User: Which surface does this antibody Fv cover on its target, a transcriptional regulatory protein from Mycobacteriaceae?

Target: MATTKPDKLRDRQLVELRNAYEGGASIRTLAASTGRSYGSVHSMLRESGVAMRSRGGPNHRTRSR

Starting design: VH: QVQLQQSGSELVRPGASVKLSCKASGYTFTNQGIHWVKQRPGQGLEWIGTIVPGSGRTYYDEKFKNKATLTVDTSSSTAFMQLSSLTSEDSAVYFCTRFPYDYETEEPYFYWGQGTLVTVSA VL: QAVVTQESALTTSPGETVTLTCRSSTGALAYLRVANWVQEKPDHFFTGLIGDTNNRIPGVPARFSGSLIGHKAALTITGAQTEDESVYFCALLYSNHLVFGGGTKLTVL

Folding the sequences together gives this model.
């Protein structure tokens, strides 16, 4: 009997998010679809290997809120 | 603002290869793909594949895995599609397009190239 | 092998509300699937209308909106105008695979 480790499940979740994002799904849509916060999805996309702008960088775009 | 400028039309012989280009002007580093789309006369749109400029990752429709090769040259902000072993079925207009993503914080723009006509004729 | 189905043709009148739909053969739009809408004008001029299911692209008239209705993506034109007569394609993202519908020819009489 094979067991699925938490790391393997997480890796699949990261790849699914990355694939959808790179195909054109917004971070907000991914957050809504997964029940996660925007920041959590952003962090997961970075972890998956998507090059993301860091928050607060020299040329970052400031949110209106 | 990114615009997608595509290379000019091609008249090619069966069996040859052709390399089409799609240059992004006003380039900003992006994590979402540039899609390539085929439109034959009187037919709808077919997705060929996607290349992600930042990582070089590619995704292909199974029908095009042995027909199309997607590459990117980040120094020139240009995506390329090579079509090999051309036949009359490859005669079409080919588009590059970038779908929008993160509308509120990044680039909410939906860019379509003007298309490149490829005509395969003996 | 997903097939994306759109109405082949719809007819409306100026001032009416019309809704175009977009359905995947693999059932309801599921987790991590999004829809995009483009308009084809004469001479292969494609204009993006809606990205990410419901995000109207800057410069697109406010009468265009995108949504999910039941199992389908929908493009709604509220108060259709004669210049809206066009072919409208949807594209559904399925994982890293994009599938276009056959297009809907909208006639405004």
């Amino acid at each position: 009997m094979a067991t699925t480790k938490p790391d393997k499940l997480r890796d699949r979740q990261l790849v699914e998010l990355r694939n959808a994002y790179e195909g054109g799904a917004s971070i907000r849509t991914l957050a809504a679809s997964t029940g996660r916060s925007y920041g959590s999805v952003h962090s997961m996309l970075r972890e998956s290997g998507v090059a993301m702008r860091s928050r607060g960088g020299p040329n970052h775009r400031t949110r209106s809120r | 603002q990114v615009q997608l400028q595509q290379s000019g039309s091609e008249l090619v012989r069966p069996g040859a290869s052709v390399k089409l280009s799609c240059k992004a002007s006003g380039y900003t580093f992006t994590n979402q793909g540039i899609h390539w789309v085929k439109q034959r006369p009187g037919q709808g749109l077919e997705w060929i594949g996607t290349i992600v400029p930042g990582s070089g990752r590619t995704y292909y429709d199974e029908k095009f895995k042995n027909k199309a090769t997607l590459t990117v040259d980040t120094s020139s902000s240009t995506a390329f599609m090579q079509l090999s072993s051309l036949t009359s079925e490859d005669s079409a207009v080919y588009f590059c397009t970038r779908f929008p993503y993160d509308y509120e914080t990044e680039e909410p723009y939906f860019y379509w190239g003007q298309g490149t006509l490829v005509t395969v004729s003996a | 092998q997903a097939v994306v189905t759109q109405e082949s043709a719809l007819t409306t009148s100026p001032g009416e509300t019309v809704t175009l739909t977009c359905r995947s053969s693999t059932g309801a739009l599921a987790y991590l699937r999004v829809a995009n809408w483009v308009q084809e004008k004469p001479d292969h001029f494609f204009t993006g209308l809606i990205g990410d299911t419901n995000n109207r692209i800057p410069g697109v008239p406010a009468r265009f909106s995108g949504s999910l209705i039941g199992h389908k993506a929908a493009l709604t034109i509220t108060g259709a105008q004669t210049e809206d007569e066009s072919v409208y394609f949807c594209a559904l993202l399925y994982s890293n695979h994009l599938v276009f519908g056959g297009g809907t020819k909208l006639t405004v009489l």

Advisor: Mainly the target's Glu16 to Tyr38, a mostly helical stretch with a short loop at Gly24 to Ser26, plus loop residues Val50 and Ala51. Numbering is sequential along each chain. All structures and outcomes here reflect a computed view of the interface, with nothing measured in a lab.

User: What does the first trial, VH G33Q/P100D/T105D, do?

Advisor: The modelled interface deteriorates sharply. VH Gly33 originally hydrogen-bonds to target Glu22, backbone to backbone, while VH Pro100 grazes target Gly24 and VH Thr105 has no steady partner. The variant cannot be placed reliably, and no single substitution can be blamed.

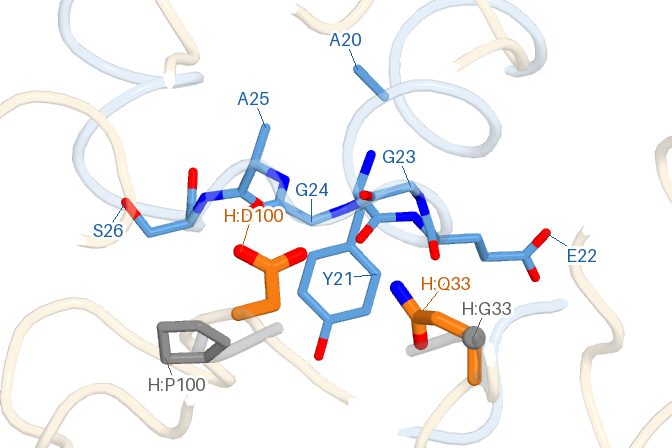
VH G33Q/P100D is overlaid on the earlier pose near target Ala20 to Ser26, with old side chains gray, new ones orange and target residues blue. In every panel, a dashed line is a polar contact in that particular model; the text goes by what most predictions agree on, which may be fewer bonds.

User: And VH R57Q?

Advisor: The modelled interaction gets much weaker than in the starting design. VH Arg57 forms a salt bridge with target Glu22 and lies against target Arg18 despite their like charges. Glutamine's position is uncertain, but a neutral side chain cannot keep that bridge, which probably matters.

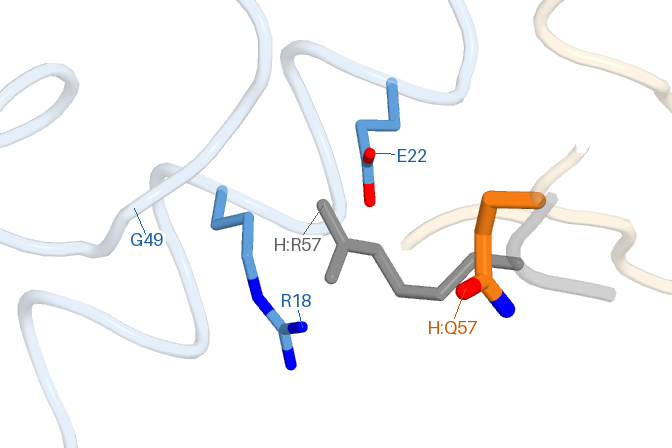
VH R57Q is shown with target Arg18, Glu22 and Gly49.

User: What about VH Y101L?

Advisor: The modelled interface deteriorates. The tyrosine rests against target Tyr21, and leucine yields no dependable arrangement. An aromatic ring may suit that neighbour better than a branched chain.

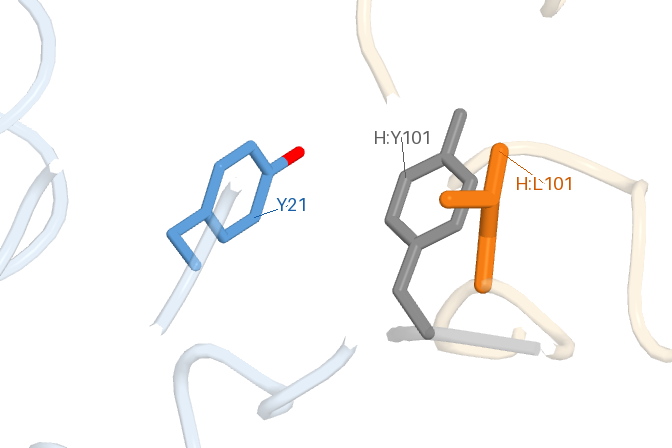
VH Y101L appears beside target Tyr21.

User: How does VH T105V fare?

Advisor: It makes the modelled interaction weaker. Valine swaps a hydroxyl for a methyl, but the threonine has no stable target contact and the variant's placement is unclear, so contacts do not explain this.

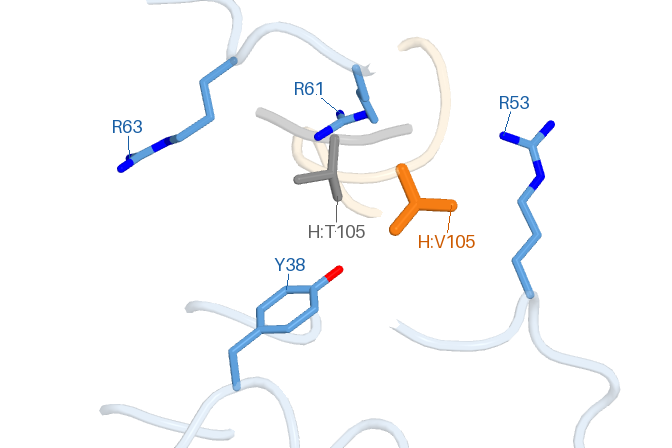
VH T105V is drawn with target Tyr38, Arg53, Arg61 and Arg63.

User: And VH T105H?

Advisor: Again the modelled interface deteriorates, with no trustworthy pose. Since both a similar-sized and a larger replacement lose ground, threonine may help shape this VH loop.

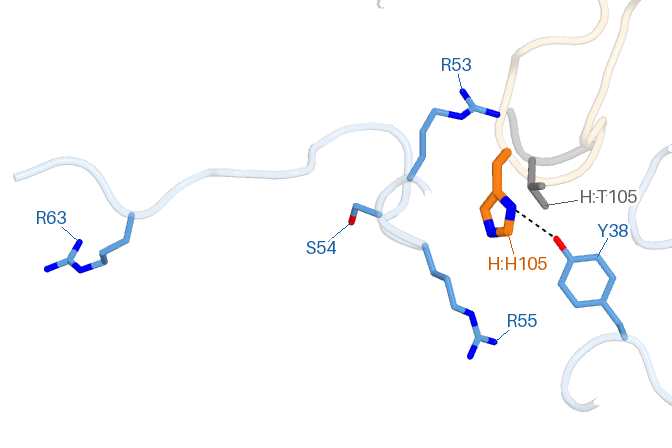
VH T105H is shown with target Tyr38, Arg53 to Arg55, and Arg63.

User: What happens with VH G33A?

Advisor: The modelled interaction gets weaker. Glycine brings its backbone up to target Glu22, whereas the alanine variant has no well-defined placement. Even a methyl group may crowd that close approach.

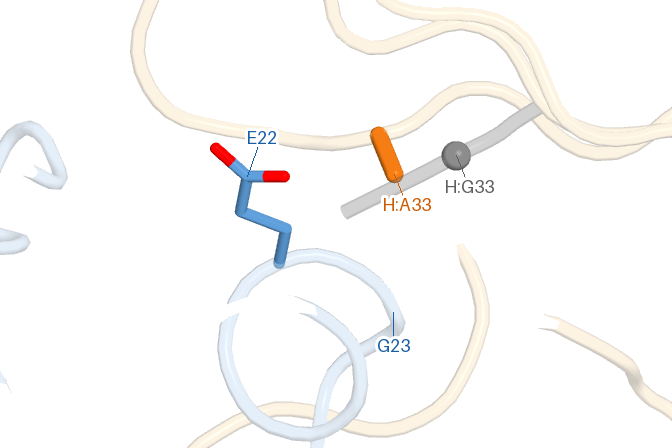
VH G33A appears with target Glu22 and Gly23.

User: What does VH P100V do?

Advisor: The modelled interface improves, making this the best design so far. Proline's faint touch on target Gly24 disappears, as does VH Gln32's packing there, and valine finds no steady partner. Contacts do not explain the gain; release from proline's backbone constraint might.

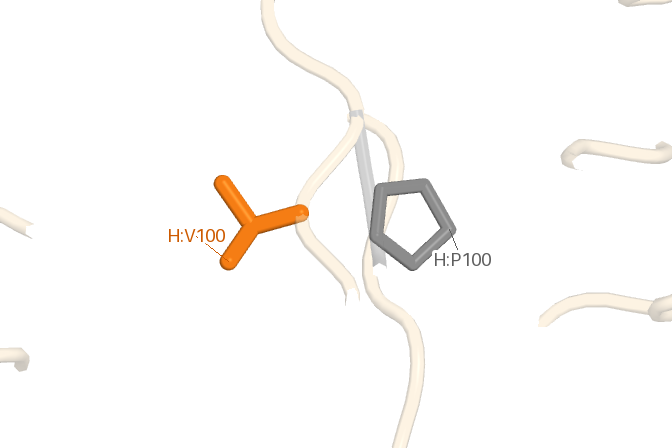
VH P100V is shown with no target residue near enough to draw.

User: With Val100 carried forward, what about VH N31L?

Advisor: That weakens the modelled interaction. Asparagine touches target Val50 and Ala51 and hydrogen-bonds to the Ala51 backbone. Leucine lies against Ala51 and Met52 but cannot supply that bond, a plausible cost. A salt bridge from VH Glu106 to target Arg28 also goes.

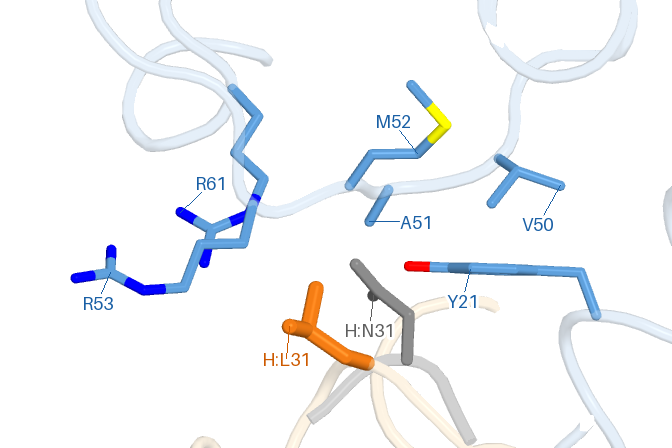
VH N31L is drawn with target residues including Tyr21, Val50, Ala51 and Met52.

User: And VH V52A?

Advisor: The modelled interface deteriorates. Alanine still touches target Glu22, but the binder shifts. VH Ser55 gains a hydrogen bond to Glu22, while VH Gln32 loses its bond to the target Tyr21 backbone, and packing on target Ile27 and Val50 is lost. Valine's bulk may keep the binder seated.

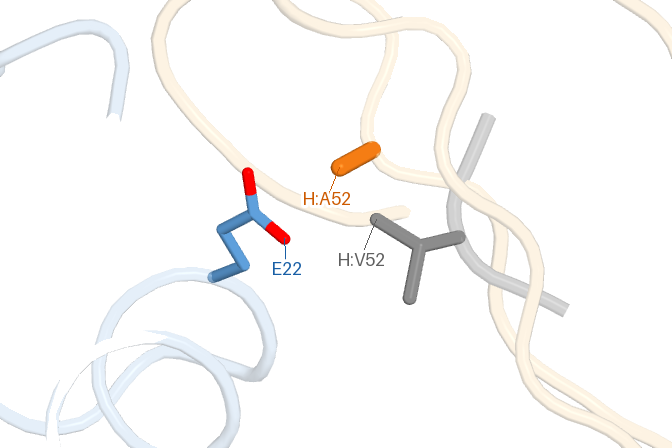
VH V52A appears beside target Glu22.

User: How about VH V52Q?

Advisor: The modelled interaction becomes far weaker. Valine's packing against target Glu22 gives way to an unresolved arrangement. Taken with alanine, this suggests a site that prefers a compact, branched side chain to a smaller or longer one.

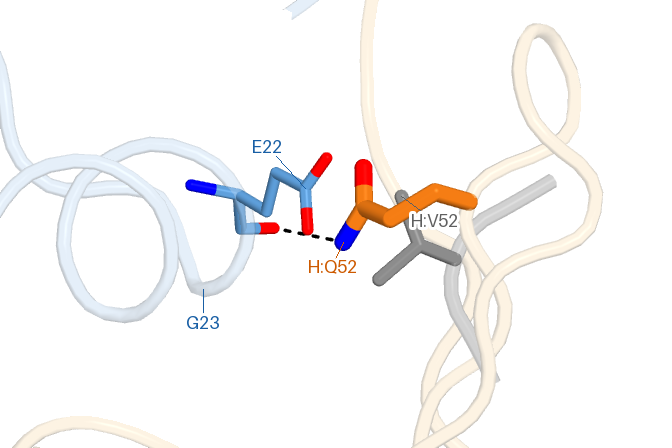
VH V52Q is shown with target Glu22 and Gly23.

User: What does VL D52N change?

Advisor: The modelled interface holds about level, so aspartate stays. Both residues hydrogen-bond to target Thr29 and the Ser26 backbone. Asparagine trades the bond to Ser26's side chain for one to the Gly24 backbone, suggesting that hydrogen bonding matters more here than charge.

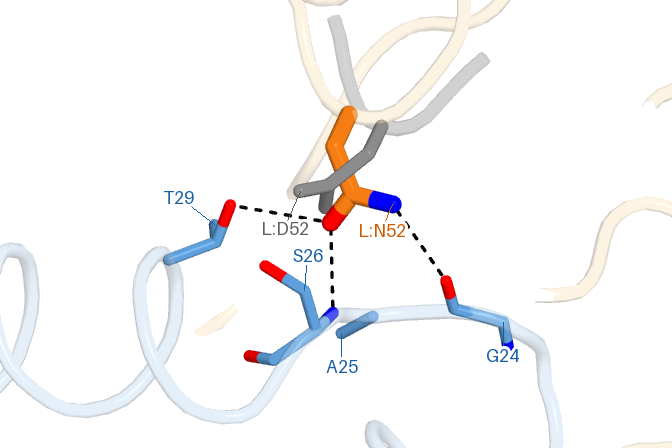
VL D52N is drawn with target Gly24, Ala25, Ser26 and Thr29.

User: And VH V100G?

Advisor: The modelled interaction gets stronger, giving a new best design so far. Unlike valine, glycine brushes target Gly24. VH Gln32 regains its packing there, and VL Ala30 and Leu32 gain backbone hydrogen bonds to target Ser33, though contacts with target Arg28 and Arg53 are lost. Glycine's flexibility may let the loops settle differently.

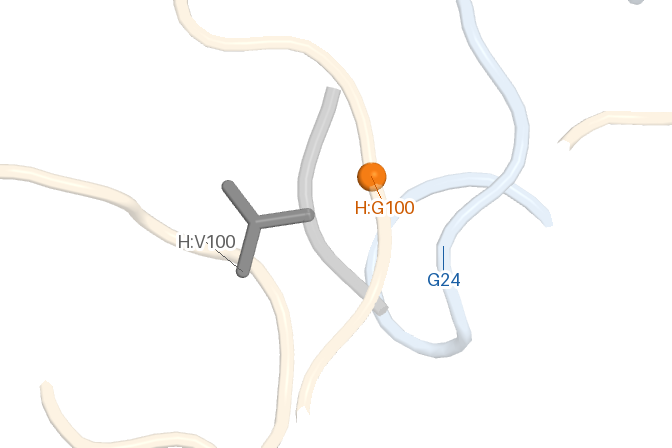
VH V100G appears beside target Gly24.

User: Building on Gly100, how does VL L32M fare?

Advisor: The modelled interaction is essentially unchanged, and leucine remains. Leucine touches target Glu16 and Thr34 and bonds through its backbone to Ser33; methionine lies against Glu16, Leu17 and Leu30. The exchange appears roughly even.

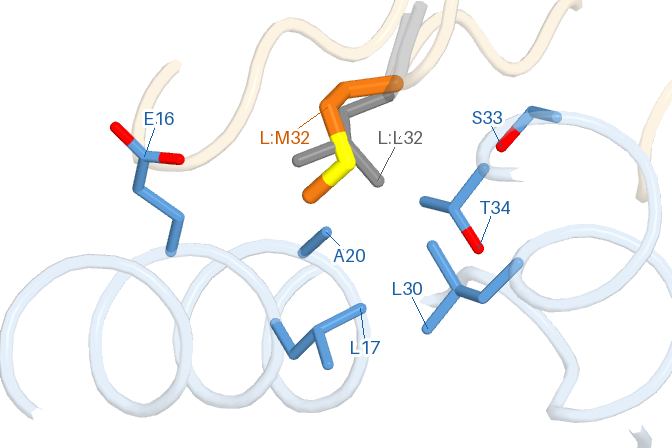
VL L32M is shown with target residues including Glu16, Leu17, Leu30, Ser33 and Thr34.

User: What about VL A30S?

Advisor: The modelled interface stays much the same, so the substitution is not kept. The backbone bonds from VL Ala30 and Leu32 to target Ser33 go, and serine has no steady partner. New bonds from VL Tyr31 to Ser33 and VL Ser95 to target Asn19 may compensate.

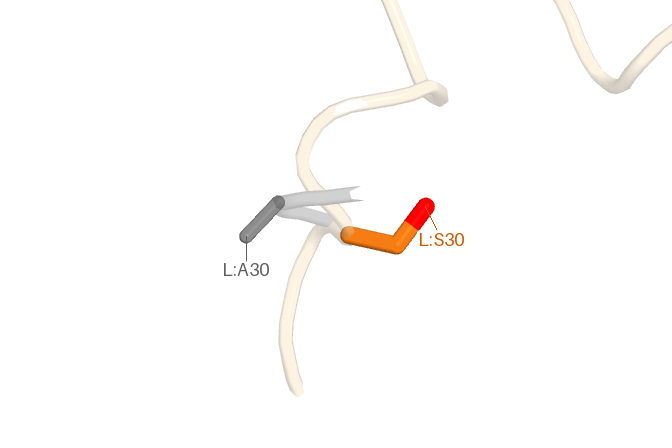
VL A30S is shown with no target residue within drawing range.

User: What comes of VH Q32V/V52T/Y101W?

Advisor: The modelled interface deteriorates. VH Gln32 hydrogen-bonds to the backbone of target Tyr21 and Ala25, whereas valine only skims that area. The threonine and tryptophan keep their predecessors' packing on target Glu22 and Ser26, respectively. VH Tyr59 switches a bond from target Glu22 to Arg18, and the VL bonds to target Ser33 go. Losing glutamine is a plausible cause, but this trial does not isolate it.

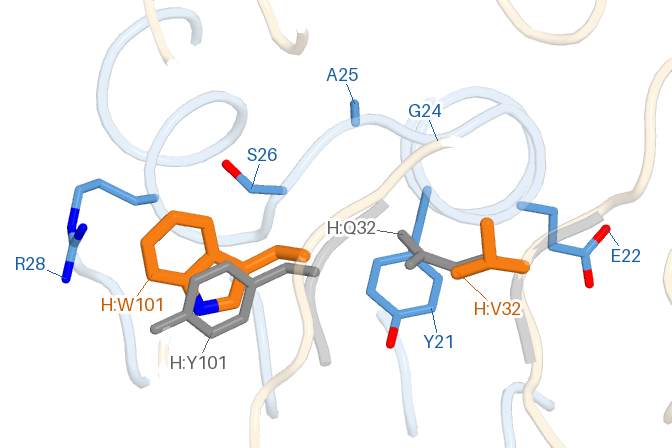
VH Q32V/Y101W is drawn with target Tyr21, Glu22, Gly24 to Ser26, and Arg28.

User: And VH Y59K with VL L32F/N96G?

Advisor: Together they improve the modelled interface and become part of the best design so far. VH Lys59 keeps tyrosine's packing on target Asn19 but loses its hydrogen bonds to Asn19 and Glu22. VL Phe32 rests on target Ser33, replacing leucine's backbone bond there and its contacts with Glu16 and Thr34. VL Gly96 only grazes target Asn19, where asparagine packs. These contacts do not explain the gain, and no one substitution can take the credit.

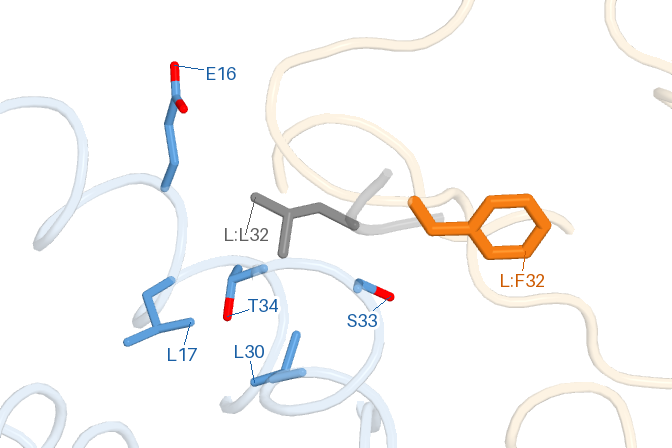
VL L32F appears with target Glu16, Leu17, Leu30, Ser33 and Thr34.

User: From there, what does VH R57Y/K59Y with VL F32T do?

Advisor: The modelled interaction gets much weaker. VH Arg57's salt bridge to target Glu22 and bond to the Gly49 backbone give way to tyrosine's glancing contacts with Arg18 and Glu22. VH Tyr59 recovers its hydrogen bonds, and VL Thr32 touches target Glu16 instead of Ser33. The R57Q trial points to losing arginine as a likely cause, though the other substitutions may contribute.

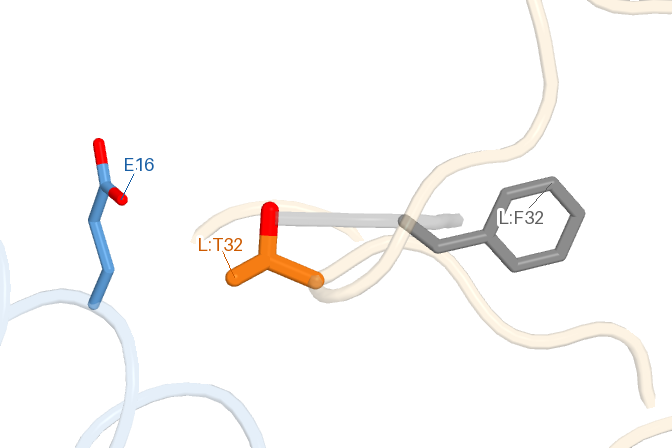
VL F32T is shown near target Glu16, with the old binder overlaid on the new pose.

User: Which design is best overall?

Advisor: The one carrying VH Y59K/P100G and VL L32F/N96G. Its modelled interaction is far stronger than the starting design's, and its interface is predicted with moderate confidence.

Final design: VH: QVQLQQSGSELVRPGASVKLSCKASGYTFTNQGIHWVKQRPGQGLEWIGTIVPGSGRTKYDEKFKNKATLTVDTSSSTAFMQLSSLTSEDSAVYFCTRFGYDYETEEPYFYWGQGTLVTVSA VL: QAVVTQESALTTSPGETVTLTCRSSTGALAYFRVANWVQEKPDHFFTGLIGDTNNRIPGVPARFSGSLIGHKAALTITGAQTEDESVYFCALLYSGHLVFGGGTKLTVL

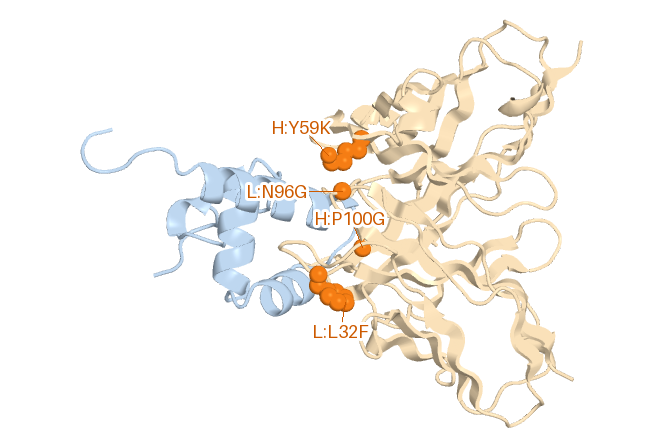
The whole final complex shows the target in pale blue and the binder in pale orange, with side chains that differ from the start as orange spheres.

User: So what does this target want from a binder?

Advisor: The predictions favor a close, polar fit around target Tyr21 to Ser26. At target Glu22, that means positively charged VH Arg57, compact, branched VH Val52 and tiny VH Gly33. Amide side chains at VH 31 and probably VH 32 suit the target's backbone, while either aspartate or asparagine at VL 52 serves target Ser26 and Thr29.

In the third VH loop, they favor glycine over valine over proline at 100, tyrosine over leucine at 101, and threonine at 105. In the final model, VH Tyr103 also packs against target Ile27 and Met52, and VH Glu104 pairs with target Arg53, though neither is tested by substitution. VH Lys59 with VL Phe32 and Gly96 is supported only as a set.

The predictions argue against removing the charge at VH 57, adding a side chain at VH 33, shrinking or lengthening VH 52, and trading backbone-binding amides for hydrophobic groups.